# Substitutions in a minibinder against a Nocardia LppA family lipoprotein

The target was an LppA family lipoprotein from Nocardia, or possibly one domain of it.

Target sequence: MDDPDHPVTKDEIAHAEAKMRELPSVEATERQLAAIIRQIADAAKTAAPALDWRTDANRGQSKLGCPSPYLETDGVSMTTDALVSSVPIADSEWAGVLNIARDIAARNGITSLTVRADVPGRHDVVLHSPDNGNEIKLGTYKAALITGSTGCRYREEDLRQQPGN

Starting binder: MTQEQKEKVNELAKMIREFREVYNEYLLGPTDELKEKLREILKKIEKLFGETFLPIPEAMLSDPVQDVANAIDVLREHQKKIN

Backbone model:
């Protein structure tokens, strides 16, 4: 009998757990990601000198970025603090800033691009890794914004406990 | 956690993610419509969390529920900043 719901199987959960144990903790991942977005923000000023990045407190840990089957594990995701510039990235500057962001992200394994908006005065992209990967959101409209969110990872505490569980 | 509690944590996670996406849009271009949408989403989150978990003594809340509570506090701080 077919089950119209598609519940997550124990094998899928175990596979996700094994994958997460091969990755850095969520805390370490967030620290790396925060450093990456700072590097992007700083380098972006070479293409857009008027940018005035300020930190907007947004760091938080939760299940929020954990899709199934990772949601069914003990893994969590973290968001970084956001970087906000009251000066937006001008249309003439956007391609340069995006190229800088992609280059820095790619050196850190974040190689895929999804365009969410690309019209005059408004640009919004997600740089991401496939399969439970880290994400960097970069956008501009009346302001400019960079923020990061980790894929689903174990807490440092959980990694120090029994391997293979 | 019971299966029902796991389902509510998952539901709350989706709503908190929605709040964060709308908050990012607000940071990019503030409008009264976005501000009201953030208020509405947070109200729904607080209602669901309260109905599900506040009857339960705090000492009995599991780590995933405490993570949601902490995330809600962050969202409240966001709401304060835009009010």
């Amino acid at each position: 009998m077919d089950d119209p719901d598609h519940p997550v199987t124990k094998d899928e959960i175990a596979h996700a757990e094994a994958k997460m144990r091969e990755l850095p903790s969520v805390e370490a991942t967030e620290r790396q990601l925060a450093a990456i977005i700072r590097q992007i923000a700083d380098a972006a000023k070479t293409a857009a000198p008027a940018l005035d990045w300020r930190t907007d407190a947004n760091r938080g840990q939760s299940k929020l970025g954990c899709p199934s089957p990772y949601l069914e594990t003990d893994g969590v995701s973290m968001t970084t603090d956001a970087l906000v510039s009251s000066v937006p990235i001008a249309d003439s500057e956007w391609a340069g800033v995006l190229n800088i962001a992609r280059d820095i992200a790619a050196r850190n394994g974040i190689t895929s691009l999804t365009v969410r908006a690309d019209v005059p005065g408004r640009h919004d992209v997600v740089l991401h890794s496939p399969d439970n990967g880290n994400e960097i959101k970069l956008g501009t409209y009346k302001a400019a914004l960079i923020t990061g969110s980790t894929g689903c990872r174990y807490r440092e505490e959980d990694l120090r406990q029994q391997p293979g569980n | 956690m019971t299966q029902e509690q796991k389902e509510k944590v998952n539901e709350l996670a989706k709503m908190i993610r929605e709040f964060r996406e709308v908050y990012n849009e607000y940071l990019l271009g503030p409008t009264d419509e976005l501000k009201e949408k953030l208020r509405e989403i947070l109200k729904k989150i607080e209602k669901l969390f309260g109905e599900t978990f506040l009857p339960i003594p705090e000492a009995m809340l599991s780590d995933p529920v405490q993570d949601v509570a902490n995330a809600i506090d962050v969202l409240r701080e966001h709401q304060k900043k835009i009010n």

All structures and binding changes described here came from computation, and none was measured in the lab.

## Candidate 1: L28->F

Once L28->F was made, the binder was predicted to grip the target far more loosely than the parent, which was the starting design. In the parent, L28 of the binder's first helix packed against target G139, T140, A144 and L145, and its backbone hydrogen-bonded to the backbone of target K142 and A143. F28 kept those bonds and most of the packing, trading A144 for Y141. So small a change in contacts does not explain so large a loss, though the flat, bulky ring may have fitted this site less well than branched leucine.

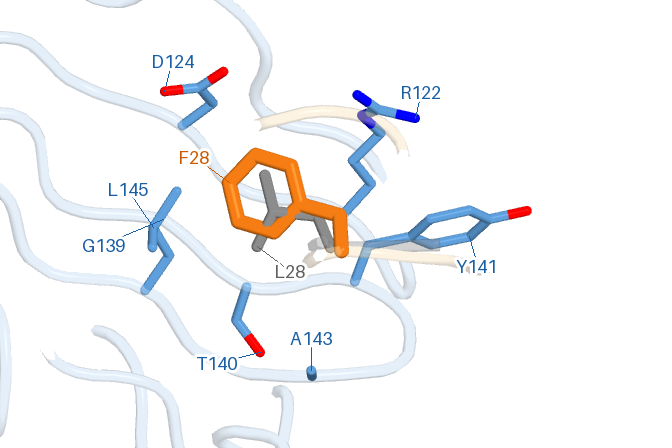
L28->F beside target G139, T140, Y141, A143 and L145, with the old side chain in gray, the new one in orange and target residues in blue. Dashes in these pictures mark polar contacts in a single prediction; the text goes by what most predictions agree on, which may be fewer bonds.

## Candidate 2: L12->K

With L12->K, predicted binding deteriorated sharply relative to the parent. Neither leucine nor lysine at this first-helix position made steady contact with the target. Yet the binder shifted its pose, and H78 in its third helix stopped packing against target N58. One possible reason is that L12 helped hold the binder's helices together, a job poorly suited to a charged side chain.

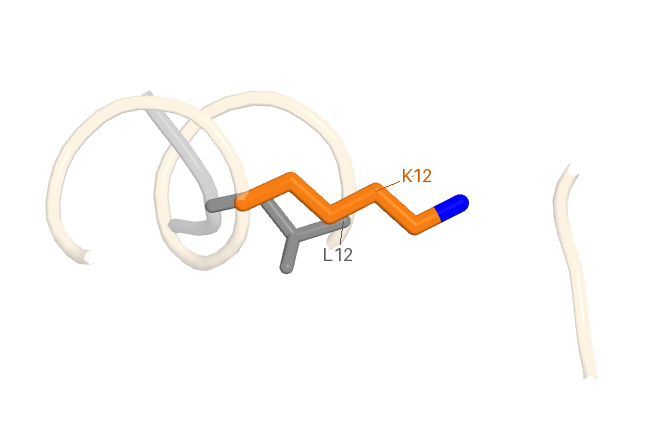
L12->K, with no target residue near enough to be drawn.

## Candidate 3: A13->L

A13->L left the binder about as good as the parent in the prediction. A13, in the first helix, only grazed target L64, whereas the longer leucine packed against both K63 and L64. Elsewhere, binder K6 gained a salt bridge to target E72 and binder D67 packed against target K63, but binder D63 came close to the like-charged target D74. The added contacts brought no net benefit, and the substitution was not kept.

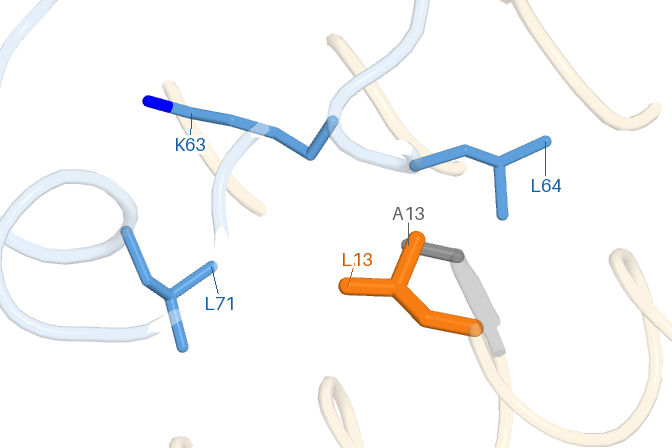
A13->L beside target K63, L64 and L71.

## Candidate 4: A13->I/E21->F

I'd call A13->I/E21->F a predicted loser against the parent. I13 packed against target K63 and L64, much as leucine had. Farther along the first helix, E21 had formed salt bridges with target R116 and K137, and F21 replaced both with packing on R116 alone. Since similar contacts at position 13 had been harmless, the lost charge pairing was the likelier cause, although neither substitution was tested alone.

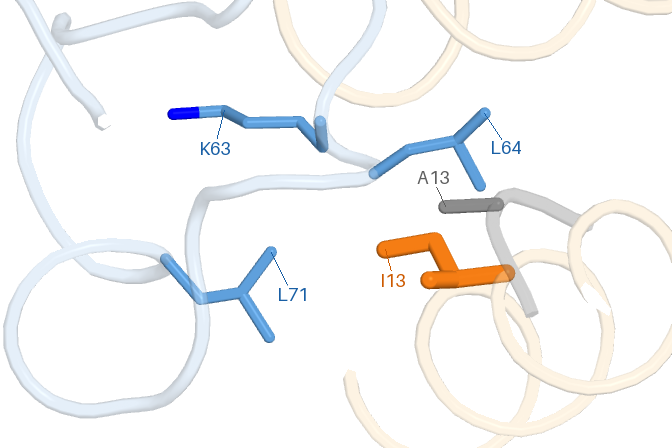
A13->I beside target K63, L64 and L71.

## Candidate 5: D67->R/A71->L

After D67->R/A71->L, the modelled grip was much looser than the parent's. Both positions lay in the binder's third helix. D67 had formed a salt bridge with target R155. R67 packed against target V76 and hydrogen-bonded to the backbone of target D74, but it also placed a positive charge near target K63 and R155.

Binder A71 had brushed target L64, while its leucine replacement packed against target S62. Binder E25 also no longer sat near the like-charged target D124. Turning an attraction into a repulsion plausibly outweighed these gains, but the larger residue at 71 may have contributed too.

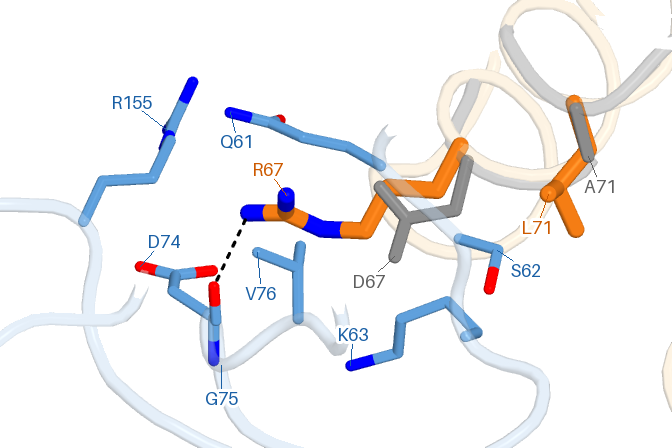
D67->R/A71->L near target S62, K63, D74, V76 and R155, with the old binder laid onto the new pose.

## Candidate 6: E25->D/L28->Y

For E25->D/L28->Y, computed binding fell far below the parent's. In the parent's first helix, E25 formed a salt bridge with target R122 while lying close to target D124, and L28 rested against the target stretch from G139 to L145. The candidate could not be placed reliably on the target, so its contacts were unknown. Aspartate has less reach than glutamate, and tyrosine repeated the aromatic bulk of F28. Either could have mattered.

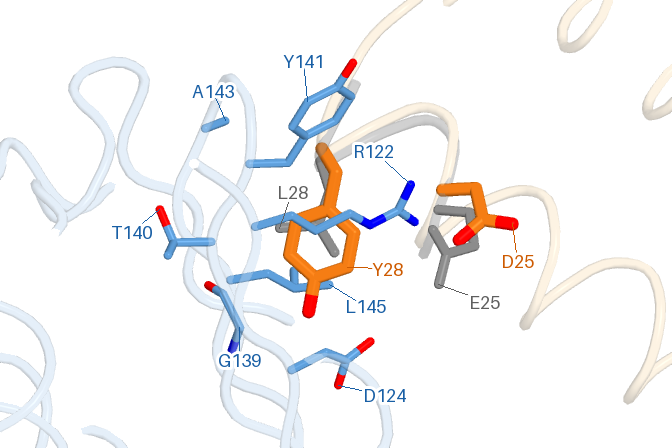
E25->D/L28->Y near target R122, D124, G139, Y141 and L145.

## Candidate 7: L27->D

L27->D made for a much weaker predicted binder than the parent. L27, in the first helix, had only light contact with target D56, V84, A143 and L145, yet with aspartate no dependable pose emerged. A negative charge would be expected to sit badly among three nonpolar residues and another acid. Even a residue with slight contacts could therefore be hard to replace.

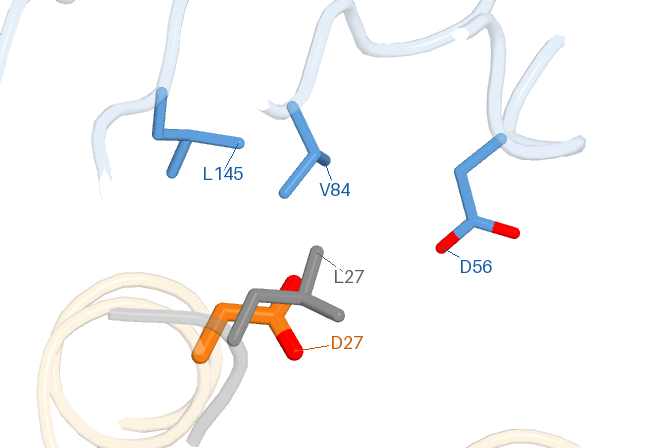
L27->D beside target D56, V84 and L145.

## Candidate 8: A13->P

Measured against the parent's prediction, A13->P counted as a loser. P13 packed against target L64, which alanine had only skimmed. Farther along the helix, however, binder E25 lost its salt bridge to target R122, along with its proximity to target D124. Proline cannot donate the backbone hydrogen bond that a helix needs, so it may have distorted the first helix enough to move distant side chains.

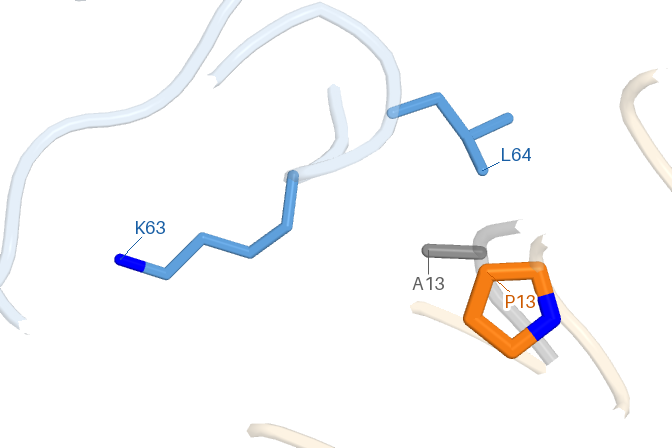
A13->P beside target K63 and L64.

## Candidate 9: A13->G/L28->P

With A13->G/L28->P in place, the binder was expected to hold the target far more loosely than the parent did. Its position on the target became too uncertain to assign contacts. Glycine removed the methyl group that had grazed target L64, and it tends to weaken helices. Proline removed the leucine that had packed against target G139, T140, A144 and L145, and may also have disturbed the backbone bonds to K142 and A143. The two effects could not be separated.

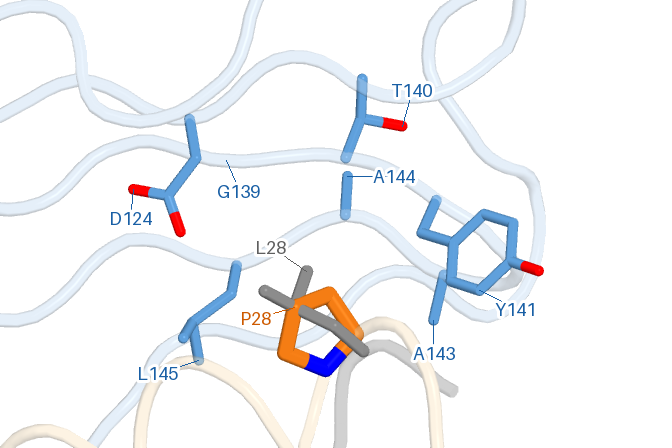
L28->P near target G139, T140, A143, A144 and L145.

## Candidate 10: E21->K/V74->I

Under E21->K/V74->I, predicted binding deteriorated relative to the parent. The salt bridges from binder E21 to target R116 and K137 disappeared, and K21 found no lasting partner. In the binder's third helix, V74 had lightly touched target R59, and I74 extended this to N58 and G60 without packing firmly. The charge reversal seemed the more probable cause, in keeping with the decline when F21 was present, but it was not isolated.

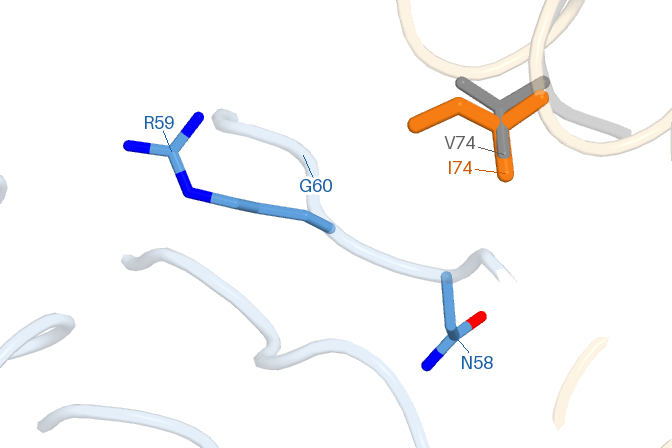
V74->I beside target N58, R59 and G60.

## Candidate 11: E25->Y/L27->M

E25->Y/L27->M left a far weaker binder than the parent, according to the prediction. Y25 gave up the salt bridge to target R122 and made only glancing contact with R116, R122 and D124. M27 packed against target L145, in place of leucine's light contacts with four residues, and binder Y23 lost its hydrogen bond to target D56. Firmer packing at one spot apparently did not repay two lost polar interactions, though each substitution's share was unknown.

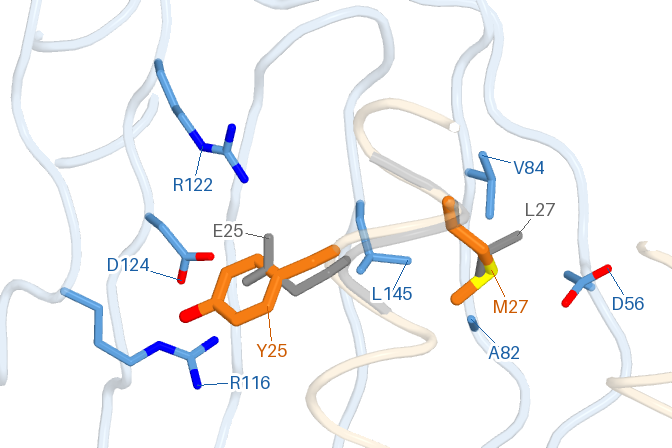
E25->Y/L27->M near target D56, V84, R116, R122, D124 and L145.

## Candidate 12: L27->E/L28->G

I'd rate L27->E/L28->G a heavy loser in modelled binding compared with the parent. No trustworthy pose was found. Like D27, E27 brought an acid to a position that had faced target D56 and a nonpolar patch, while G28 had no side chain to lay against target G139, T140, A144 and L145. Removing both neighboring leucines probably stripped this end of the interface of much of its hydrophobic contact.

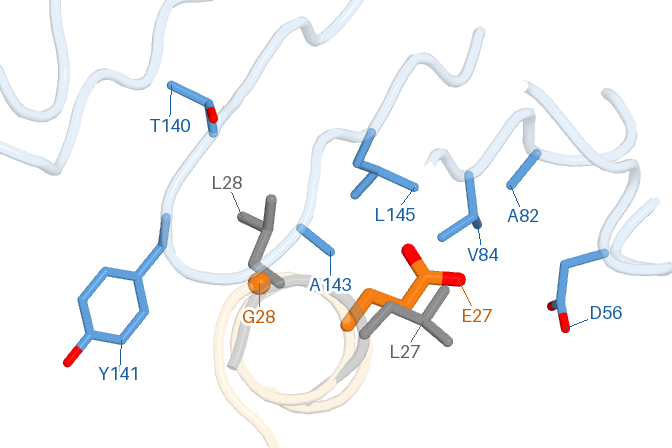
L27->E/L28->G near target D56, V84, T140, A143 and L145, with the candidate laid onto the parent's pose.

## Candidate 13: R20->L

Once R20->L was made, the binder was predicted to grip the target more tightly than the parent did. R20, in the first helix, had packed against target T79, whereas L20 had no consistent target contact. The gain appeared elsewhere, as a salt bridge between binder K14 and target D5. The contacts at position 20 did not explain the result, though shedding a long, charged side chain may have let the helix settle better. This candidate became the parent.

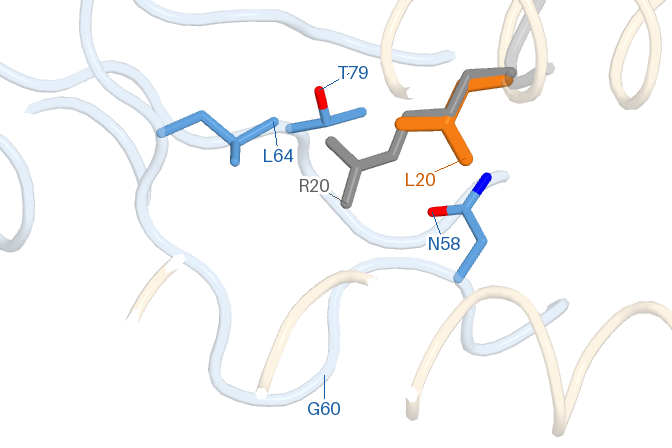
R20->L near target N58, G60, L64 and T79.

## Candidate 14: Y23->R/L28->K

With Y23->R/L28->K, computed binding dropped steeply from that of the new parent. In the first helix, Y23 had hydrogen-bonded to target D56, while R23 formed a salt bridge with it and a hydrogen bond to target N58. K28 kept leucine's backbone bonds and its packing on target G139, T140 and L145, but lost A144. It also paired with target D124, at the price of approaching the positive R122.

The pose shifted, and three contacts at the other end of the helix were lost: binder N10 with target L71, binder K14 with target D5, and binder R17 with the backbone of target G65. The new salt bridges may have come at the expense of the fit along the whole helix.

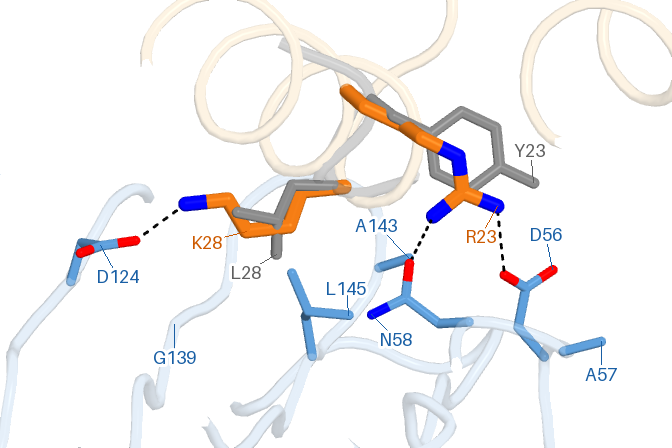
Y23->R/L28->K near target D56, N58, D124, G139 and L145.

## Candidate 15: D63->R/E77->F

D63->R/E77->F yielded a stronger predicted binder than the parent. Neither of these third-helix acids had made steady contact with the target. R63 formed salt bridges with target E157 and D158 and packed against target R155, despite their like charges. F77 packed against target R59, whose long, flat-tipped side chain suits an aromatic ring. Binder Y23 also regained packing on target D56, and binder H78 its hydrogen bond to target N58. Both substitutions added contacts, so neither could take sole credit, and both were kept.

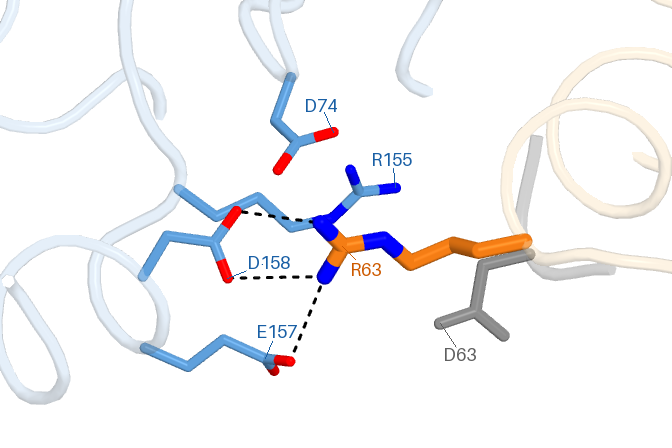
D63->R beside target D74, R155, E157 and D158.

## The final design

The best design overall carried R20->L/D63->R/E77->F. It was predicted to bind far better than the starting design, with a confidently modelled interface.

Final binder: MTQEQKEKVNELAKMIREFLEVYNEYLLGPTDELKEKLREILKKIEKLFGETFLPIPEAMLSRPVQDVANAIDVLRFHQKKIN

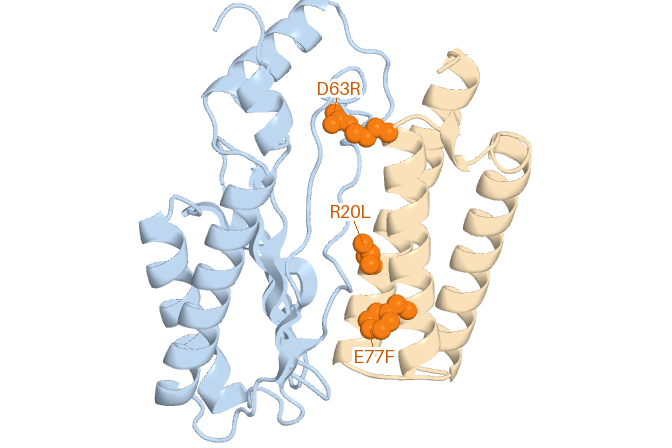
The final complex, with the target in pale blue, the binder in pale orange and the side chains that differ from the start as orange spheres.

## What this target wanted from a binder

The predictions favored keeping leucine at binder positions 27 and 28, beside the target's D56 and its G139 to L145 stretch. Every candidate that changed either fared far worse, including those with F28 or D27 alone. Along the same helix, binder N10, A13, I16 and R17 covered target L64 and L71, and binder N24 packed on target L145. Extra bulk at 13 brought no benefit.

They also favored matched charges: binder E21 against target R116 and K137, K14 against target D5, D67 against target R155, and R63 against target E157 and D158. Binder Y23, H78 and K81 supplied polar contacts around target D56 and N58, with aromatic F77 on target R59. The support for individual residues here came from contacts and paired substitutions, so it was less direct.

Finally, the predictions favored leucine at binder positions 12 and 20, although neither was seen in steady contact with the target. They argued against proline in the first helix, an acid at 27, a ring at 28 and positive charge at 12, and more tentatively against positive charge at 21 or 67. New local contacts were a poor guide when existing ones were lost to make them.